Mutating an antibody Fv against an archaeal SWIM-type domain-containing protein

Target sequence: MGLERMSQKAFKLVKQGRVVKMDNDRYEVVGDHGIYTVARNNAGKLHCTCQGFQTRGRCSHVVAVMIYEAERRRRRKKDVEEKWWNMGEF

Starting Fv, numbered sequentially along each chain: VH: DVQLVESGGGLVQPGGSRKLSCAASGFTFSNHFMHWVRQAPEKGLEWVAYINNDGSIIYYADTVKGRFTISRDNPKNTLFLQMTSLRSEDTAMYYCARDSRLGSKGYPAMAVWGAGTTVTVSS VL: DIQLTQSPASLAVSLGQRVTISCRASESLTLDGNNYLQWYQQKPGQPPKLLIYAASNLASGVPARFSGSGSGTDFSLNIHPVEEDDIAMYFCQQNMGFLDTFGGGTKLEIK

Predicted starting complex, target first:
């Protein structure tokens, strides 16, 4: 699976509600063919239980978790900016 | 029964503000992704905004970005659309619509709609 | 944004005839065998109603005389036989991209 196709698939997983945060370091991803666990190891790197990741070291499920976390960081940053705007000056 | 009821519409002057509400019942609101969709008089449908189950992921149509804010209060089963800097082209019927459930394999689709609430922006 | 072009913009047909409504997308709506295109019906004075999801699946309670087909950038809604209850606007909608979009709509009338 090429990088562009993997990224497109990963975005769909996020937008369709298939990335479920379980705790700070663990996610379940509802794929087309099963439910997979994505978690960080001690080095902070994301790993997936799917066969694609175990074979190739990458998969759309890991990319989906990365997108999910990036979107949440972006939303939190926007909320902080809007709060300062609403507090008066600006 | 699954139901969505919009409220908060009415007449607003250009540049004004208005907050729409959508009350949900008959399903677990906090597990569902939601949309606002609008329809100008005798025109087609225009998607406005999307919010995931807990409000951590939000997207807006370019036509409203920076002026509209989608939000939700899950304990109160209510979706909101805060509109500011209103223009005449924002005049429309505003619908809330229910999308996919968190953790579902299904294809997302807007399968449940409210009856809508009308916002008229006129001087 | 992914643009959706519907055709025709309007049509009038006799009861019992077949109607085909086209929706063409500016980018493919197919990824890994899944089609990210829906069809909605909107009768006068009512909110939209989901007819078809994922290009070809009938939504609950929708009569079998409605069907959807297509992949990639070309999709169709078919109604056969047309009944008086089918007088409505029909919209396609995509959820492939970051932002959802609707087609411009097709008005169906009975002669």

Every structure and every effect on binding described here was computed, not measured in an experiment.

1. The first round combined VL Asp32 to Asn with VL Asn95 to Thr. The aspartate formed a salt bridge with target Arg5 but also sat near the like-charged target Asp32, while the Asn95 backbone hydrogen-bonded to target Lys12. Versus the running best, here the starting Fv, the pair was predicted to bind far worse and was dropped. No reliable pose emerged. Losing the salt bridge may have outweighed any relief from repulsion, but the threonine could equally have been responsible.

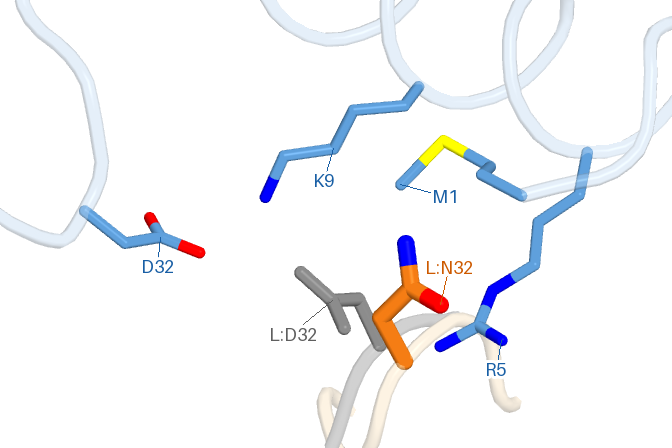
VL Asp32 to Asn overlaid on the earlier pose, with the old side chain gray, the new one orange, and target Arg5, Lys9 and Asp32 blue. These views use one predicted model apiece and draw its polar contacts as dashes; the text counts only contacts that most of the models share.

2. VH Gly103 to Arg was paired with VL Gly97 to Pro. Both glycines made backbone hydrogen bonds, to target Gly17 and Lys15 respectively. This binder was modelled as a far weaker hit than the running best and could not be placed with confidence. A bulky arginine or a rigid proline could have moved a loop backbone out of bonding position.

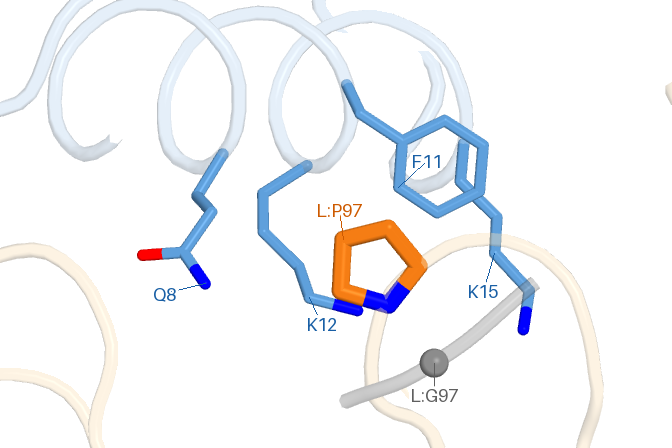
VL Gly97 to Pro on the earlier pose, beside target Phe11, Lys12 and Lys15.

3. Next came VH Ser100 to Thr, VL Asn95 to Tyr and VL Gly97 to Ile. The serine hydrogen-bonded to the backbone of target Gln16, and the two VL backbones to target Lys12 and Lys15. The prediction was that these left the binder holding the target much less tightly. Its pose was uncertain, so crowding from three larger side chains is only a guess.

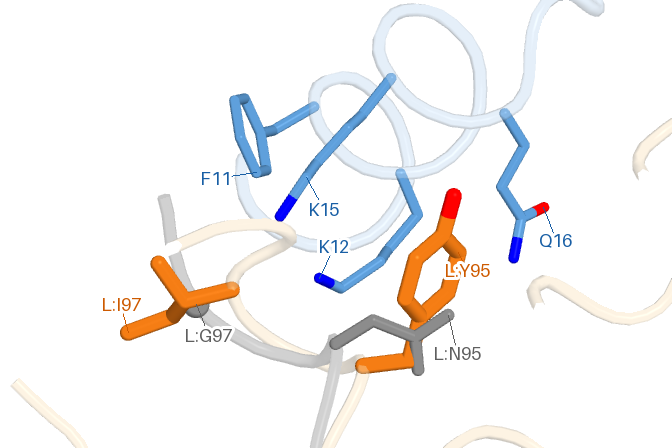
VL Gly97 to Ile and Asn95 to Tyr on the earlier pose, with target Lys12, Lys15 and Gln16.

4. This round tried VH Gly103 to Asn, VL Gly97 to Asp and VL Phe98 to Trp. Alongside the glycines' bonds to target Gly17 and Lys15, Phe98 rested against target Phe11 and bonded to Lys15 through its backbone. Against the running best, computed binding was far worse, with no dependable complex. All three positions made backbone contacts, so altered loop shape is a plausible cause.

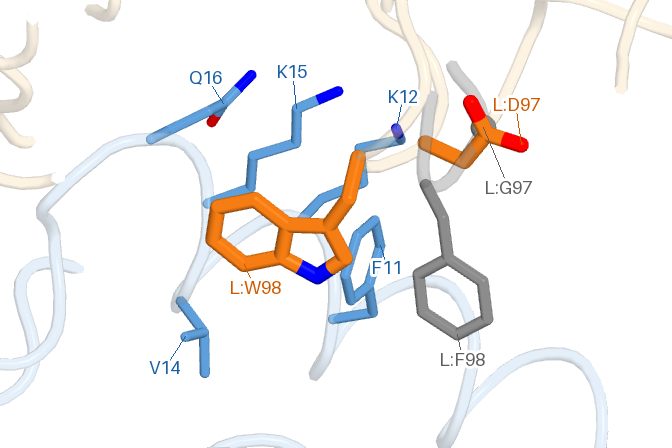
VL Phe98 to Trp and Gly97 to Asp on the earlier pose, near target Phe11, Val14 and Lys15.

5. VH Tyr50 to Phe, VH Ser56 to Asn and VL Leu31 to Phe went in together. Tyr50 lay against target Lys15 and hydrogen-bonded to its backbone, Ser56 bonded to target Arg72, and Leu31 touched target Arg5, Gln8 and Lys9. The result was a much weaker predicted hit, without a settled pose. Phenylalanine lacks the tyrosine hydroxyl, but that loss could not be separated from the other mutations.

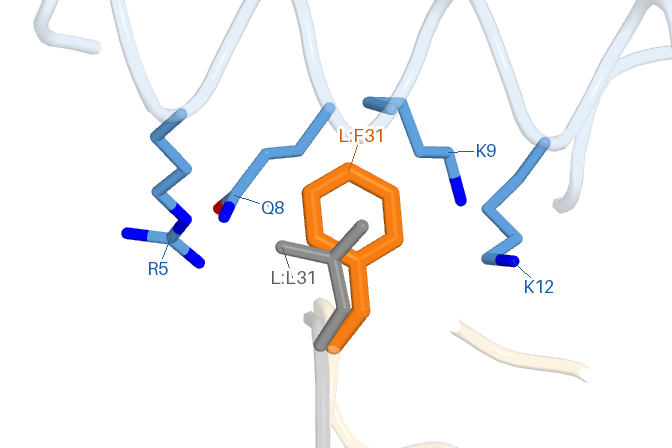
VL Leu31 to Phe on the earlier pose, among target Arg5, Gln8, Lys9 and Lys12.

6. VL Tyr36 to Asn replaced a ring that leaned on target Lys12. By the prediction, this left binding about as tight as before, and the running best stayed unchanged. Asn36 hydrogen-bonded to Lys12, the VL Met96 backbone lost its bond to that lysine, and the VH Ser104 backbone gained one to target Arg18. The gains and losses apparently cancelled.

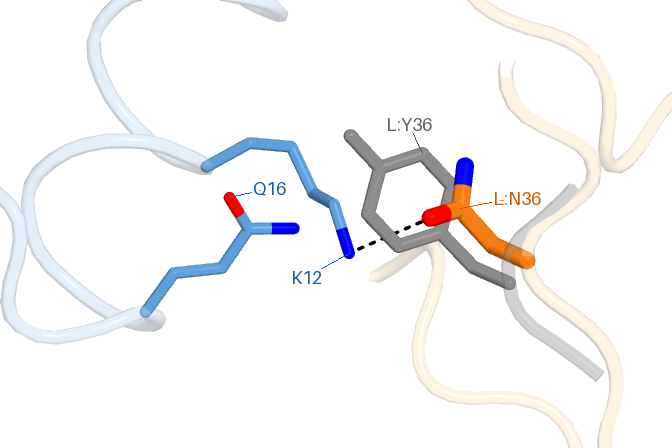
VL Tyr36 to Asn, with target Lys12 and Gln16.

7. VL Leu31 to His changed the residue lying across target Arg5, Gln8 and Lys9. Versus the running best, it was predicted to bind far worse, and no trustworthy pose was found. Leucine probably suits the aliphatic stems of these long helical side chains better than a polar, flat imidazole does.

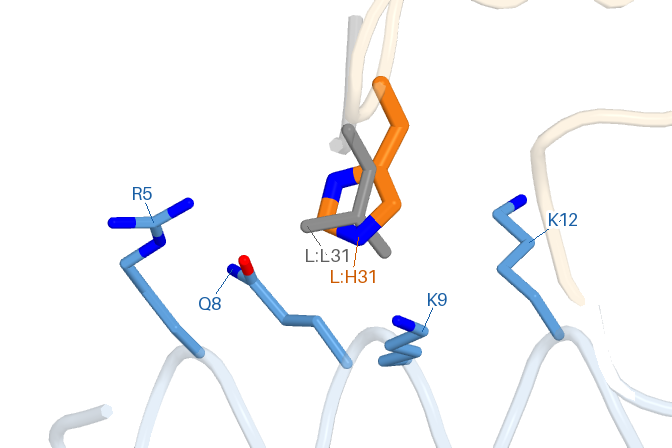
VL Leu31 to His, with target Arg5, Gln8, Lys9 and Lys12.

8. VH Ile58 to Ser accompanied VL Gly97 to Ser. Ile58 only grazed target Arg74 and Arg75, while Gly97 had its backbone bond to target Lys15. The double mutant was computed to be a far weaker hit than the running best. With no reliable structure, the contacts could not show which serine was responsible.

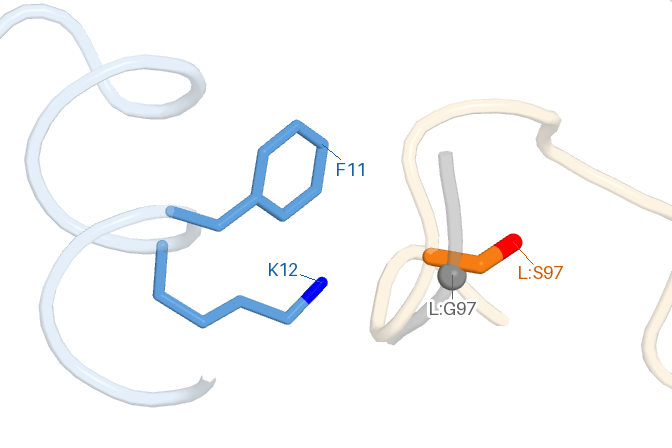
VL Gly97 to Ser on the earlier pose, next to target Phe11 and Lys12.

9. VL Asn34 to Arg altered a hydrogen-bond partner of target Asp32. In the model, this left the binder holding the target less tightly, and the pose became uncertain. Arginine can pair with aspartate, but it may have been too long here, or been repelled by target Lys9 and Arg18.

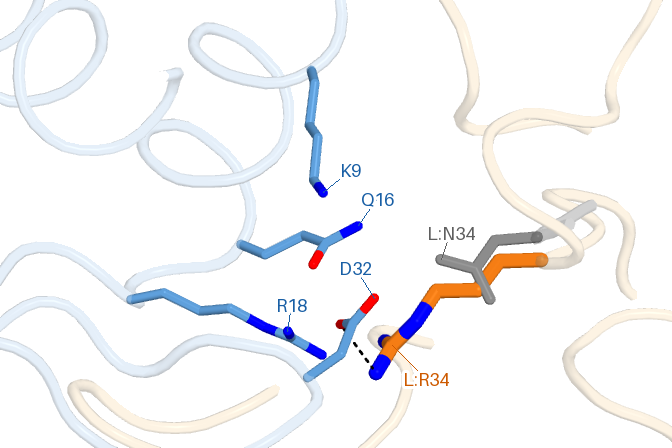
VL Asn34 to Arg, with target Lys9, Gln16, Arg18 and Asp32.

10. VL Tyr36 to Ile returned to the ring against target Lys12. Compared with the running best, predicted binding was far worse, with no convincing placement. Tyrosine offers a lysine an aromatic face and asparagine offers a hydrogen-bond acceptor. Isoleucine has neither, which may explain the difference.

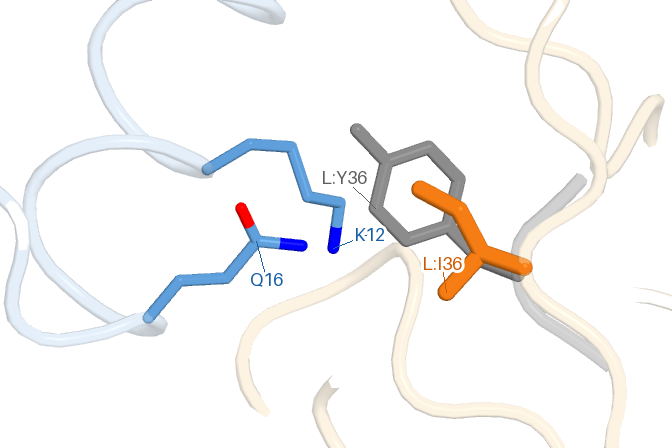
VL Tyr36 to Ile on the earlier pose, beside target Lys12 and Gln16.

11. VH Ser56 to Gly was combined with VL Tyr36 to Asn. The serine touched and hydrogen-bonded to target Arg72, and the tyrosine contacted target Lys12. This binder was a stronger predicted hit and became the running best. Gly56 only brushed target Glu71, Arg72 and Arg75, while Asn36 again bonded to Lys12 as VL Met96 lost its backbone bond. Since Asn36 alone had been neutral, the gain likely came from Gly56 or from the pairing. Glycine may ease the CDR-H2 turn enough to repay a lost hydrogen bond.

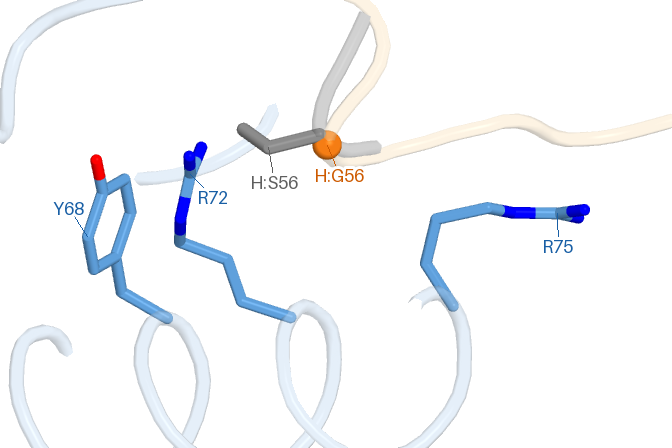
VH Ser56 to Gly, with target Tyr68, Arg72 and Arg75.

12. On that background came VH Phe33 to Thr, VL Gly97 to Tyr and VL Asp100 to Glu. All three old residues met target Lys15: Phe33 by packing (also against target Gly17), Gly97 through its backbone and Asp100 by a salt bridge. The mutations were expected to leave the binder gripping more tightly, and all were carried forward. Thr33 made only slight contact with Lys15, as did Tyr97 with target Gln8 and Lys15. Glu100 kept the salt bridge and added packing, VL Phe98 traded its backbone bond to Lys15 for packing, and VL Leu31 lost contact with target Lys9. The longer acid may have fitted the lysine better, though no single mutation can take the credit.

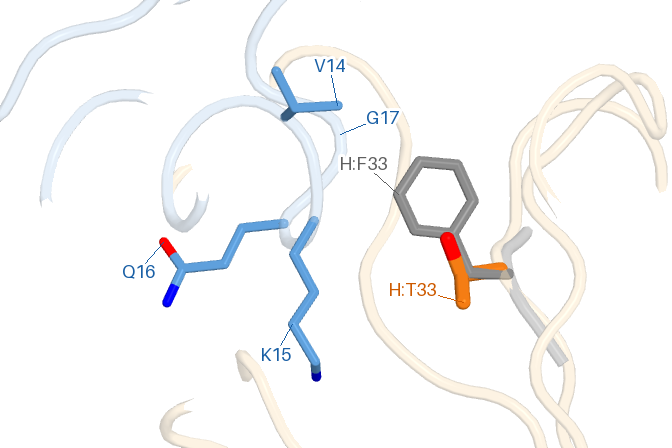
VH Phe33 to Thr, with target Val14, Lys15, Gln16 and Gly17.

13. VH Tyr59 to Val replaced a residue that by now lay against target Glu71 and hydrogen-bonded to it. Versus the running best, the variant was modelled as binding far worse and lacked a credible pose. Valine is short and has no hydroxyl, so it probably could supply neither interaction.

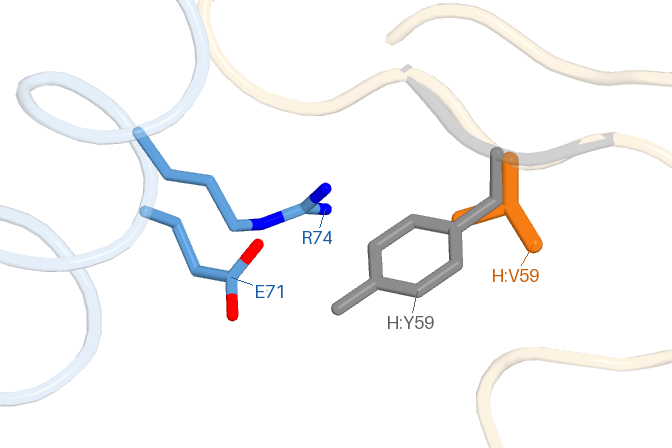
VH Tyr59 to Val on the earlier pose, near target Glu71 and Arg74.

14. VL Asn95 to Glu and VL Met96 to Gln changed neighbors in CDR-L3. The first bonded to target Lys12 through its backbone, and the second only skimmed that lysine. The binder came out as a far weaker predicted hit, with its position unresolved. An acid near lysines looks attractive, but either mutation may have disturbed the loop that presented the backbone to Lys12.

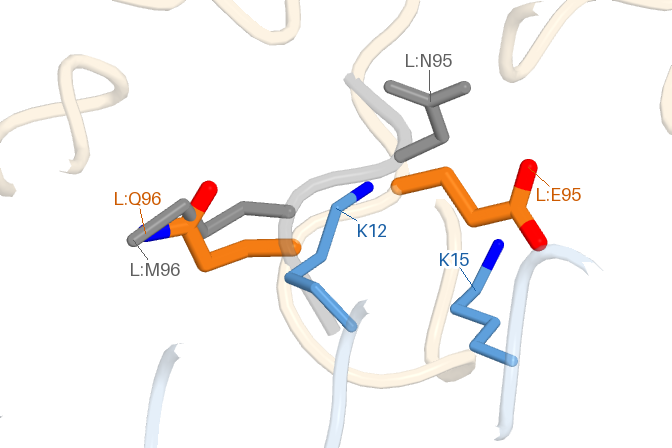
VL Asn95 to Glu and Met96 to Gln on the earlier pose, with target Lys12 and Lys15.

15. VH Gly55 to Tyr was tried with VH Leu102 to Met. Gly55 had marginal contact with target Arg75, whereas Leu102 nestled against target Gly17 and Val20. As computed, the pair left the binder much less tightly bound and without a well-defined pose. Either bulk in the CDR-H2 turn or a poorer hydrophobic fit at Val20 could account for it.

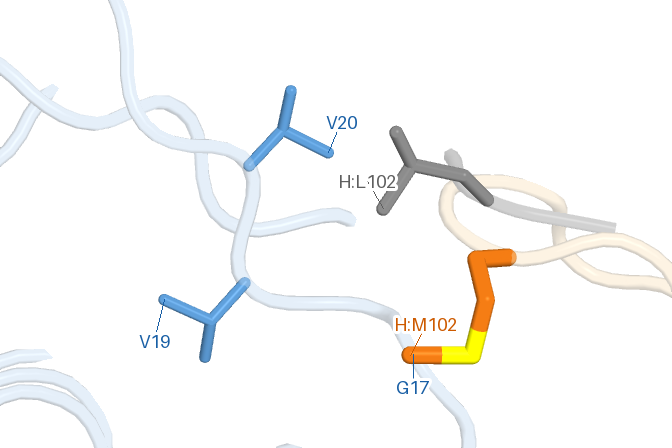
VH Leu102 to Met, with target Gly17, Val19 and Val20.

16. VH Tyr107 to Asp changed a CDR-H3 residue that had no consistent contact with the target. Relative to the running best, it was predicted to bind better, and it was kept. Asp107 made no lasting contact either, but VH Ser100 gained packing against target Gln16 and VL Leu31 regained target Lys9. The effect seems indirect, perhaps a shift in the loop or better charge complementarity with this basic target.

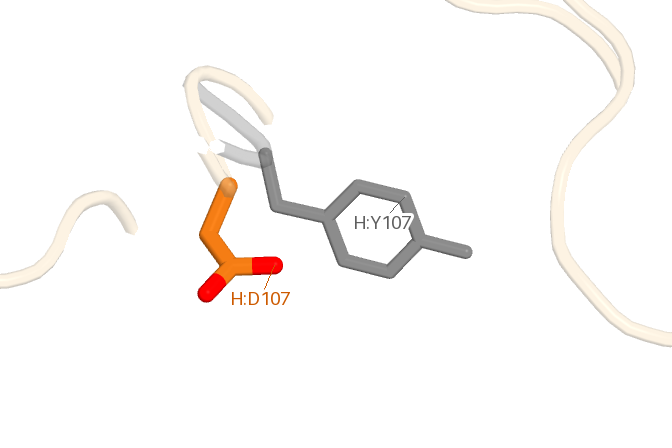
VH Tyr107 to Asp, with no target residue close enough to draw.

17. VH Gly55 to Ala added a methyl group where the binder just reached target Arg75. The variant was a comparable predicted hit to the running best and was not adopted. Ala55 touched Arg75 just as lightly, and VH Ser100 lost its packing against target Gln16. There seemed to be room for a small side chain but little to gain from it.

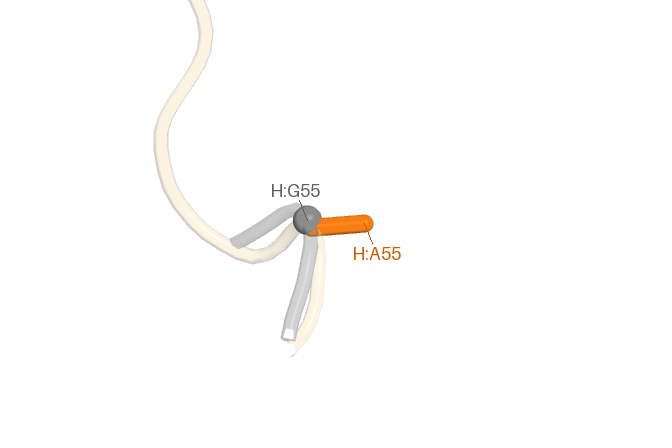
VH Gly55 to Ala, with no target residue within drawing range.

18. VH Tyr50 to Asn replaced the ring that lay against target Lys15 and hydrogen-bonded to its backbone. The prediction had this binding less tightly, so it was dropped. Asn50 had no persistent target contact. VH Ile57 gained packing against target Tyr68, but VH Ser100 and VL Leu31 lost theirs against target Gln16 and Lys9. Asparagine was probably too short to stand in for tyrosine.

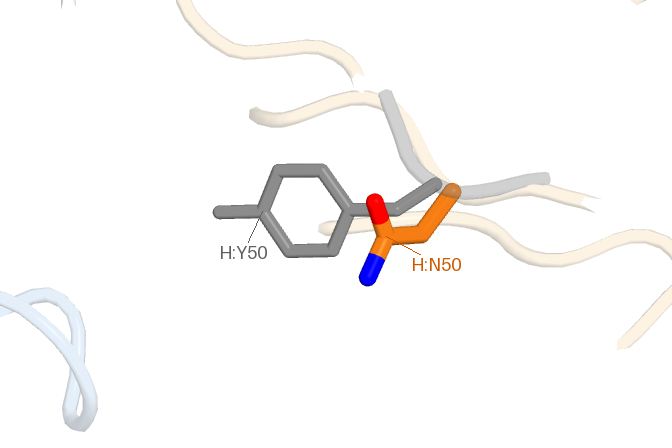
VH Tyr50 to Asn, with the old binder overlaid on the new pose and no target residue near enough to draw.

The best design overall came from round 16. It carried VH Phe33 to Thr, Ser56 to Gly and Tyr107 to Asp, plus VL Tyr36 to Asn, Gly97 to Tyr and Asp100 to Glu. It was predicted to bind far better than the start, with a confidently modelled interface.

Final sequence: VH: DVQLVESGGGLVQPGGSRKLSCAASGFTFSNHTMHWVRQAPEKGLEWVAYINNDGGIIYYADTVKGRFTISRDNPKNTLFLQMTSLRSEDTAMYYCARDSRLGSKGDPAMAVWGAGTTVTVSS VL: DIQLTQSPASLAVSLGQRVTISCRASESLTLDGNNNLQWYQQKPGQPPKLLIYAASNLASGVPARFSGSGSGTDFSLNIHPVEEDDIAMYFCQQNMYFLETFGGGTKLEIK

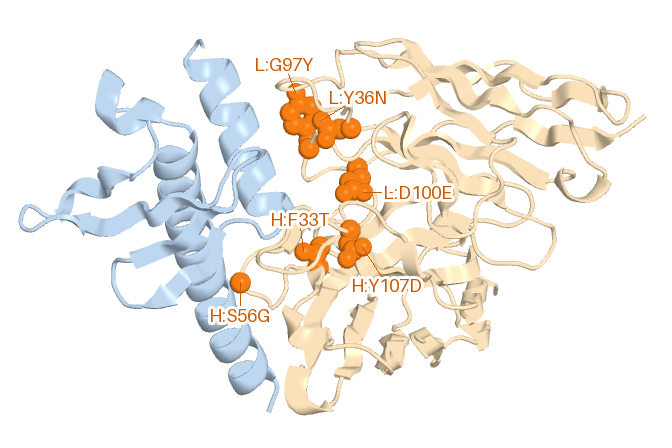
The whole final complex, with the target pale blue, the binder pale orange and the side chains that differ from the start as orange spheres.

The predictions favor a binder that surrounds the lysines of the target's first helix with both packing and polar partners. For target Lys15, that means an acid at VL 100, a tyrosine at VH 50 and a phenylalanine at VL 98, which also covers target Phe11. Target Lys12 accepts asparagine or tyrosine at VL 36. Further along, the final model has VL Leu31 against target Gln8, Lys9 and Lys12, VL Asp32 in a salt bridge with Lys9, and VL Tyr97 hydrogen-bonded to Gln8.

Beyond that helix, the favored design sets VH Leu102 against target Gly17 and Val20, with VH Gly103 and Lys105 bonding to the backbones of target Gly17 and Asp32. On the later helix, VH Tyr59 bonds to target Glu71, VH Asp54 pairs with target Arg72, and VH Ile57 and Ile58 add packing. Glycine at VH 56 and aspartate at VH 107 are favored despite little or no direct contact.

The clearest things to avoid, because each was predicted to weaken binding on its own, are histidine at VL 31, arginine at VL 34, isoleucine at VL 36, and shortening the tyrosines at VH 50 and VH 59. Losses from combined mutations say less about any one position: VL Gly97 was changed in four variants predicted to bind far worse, yet the best design has a tyrosine there.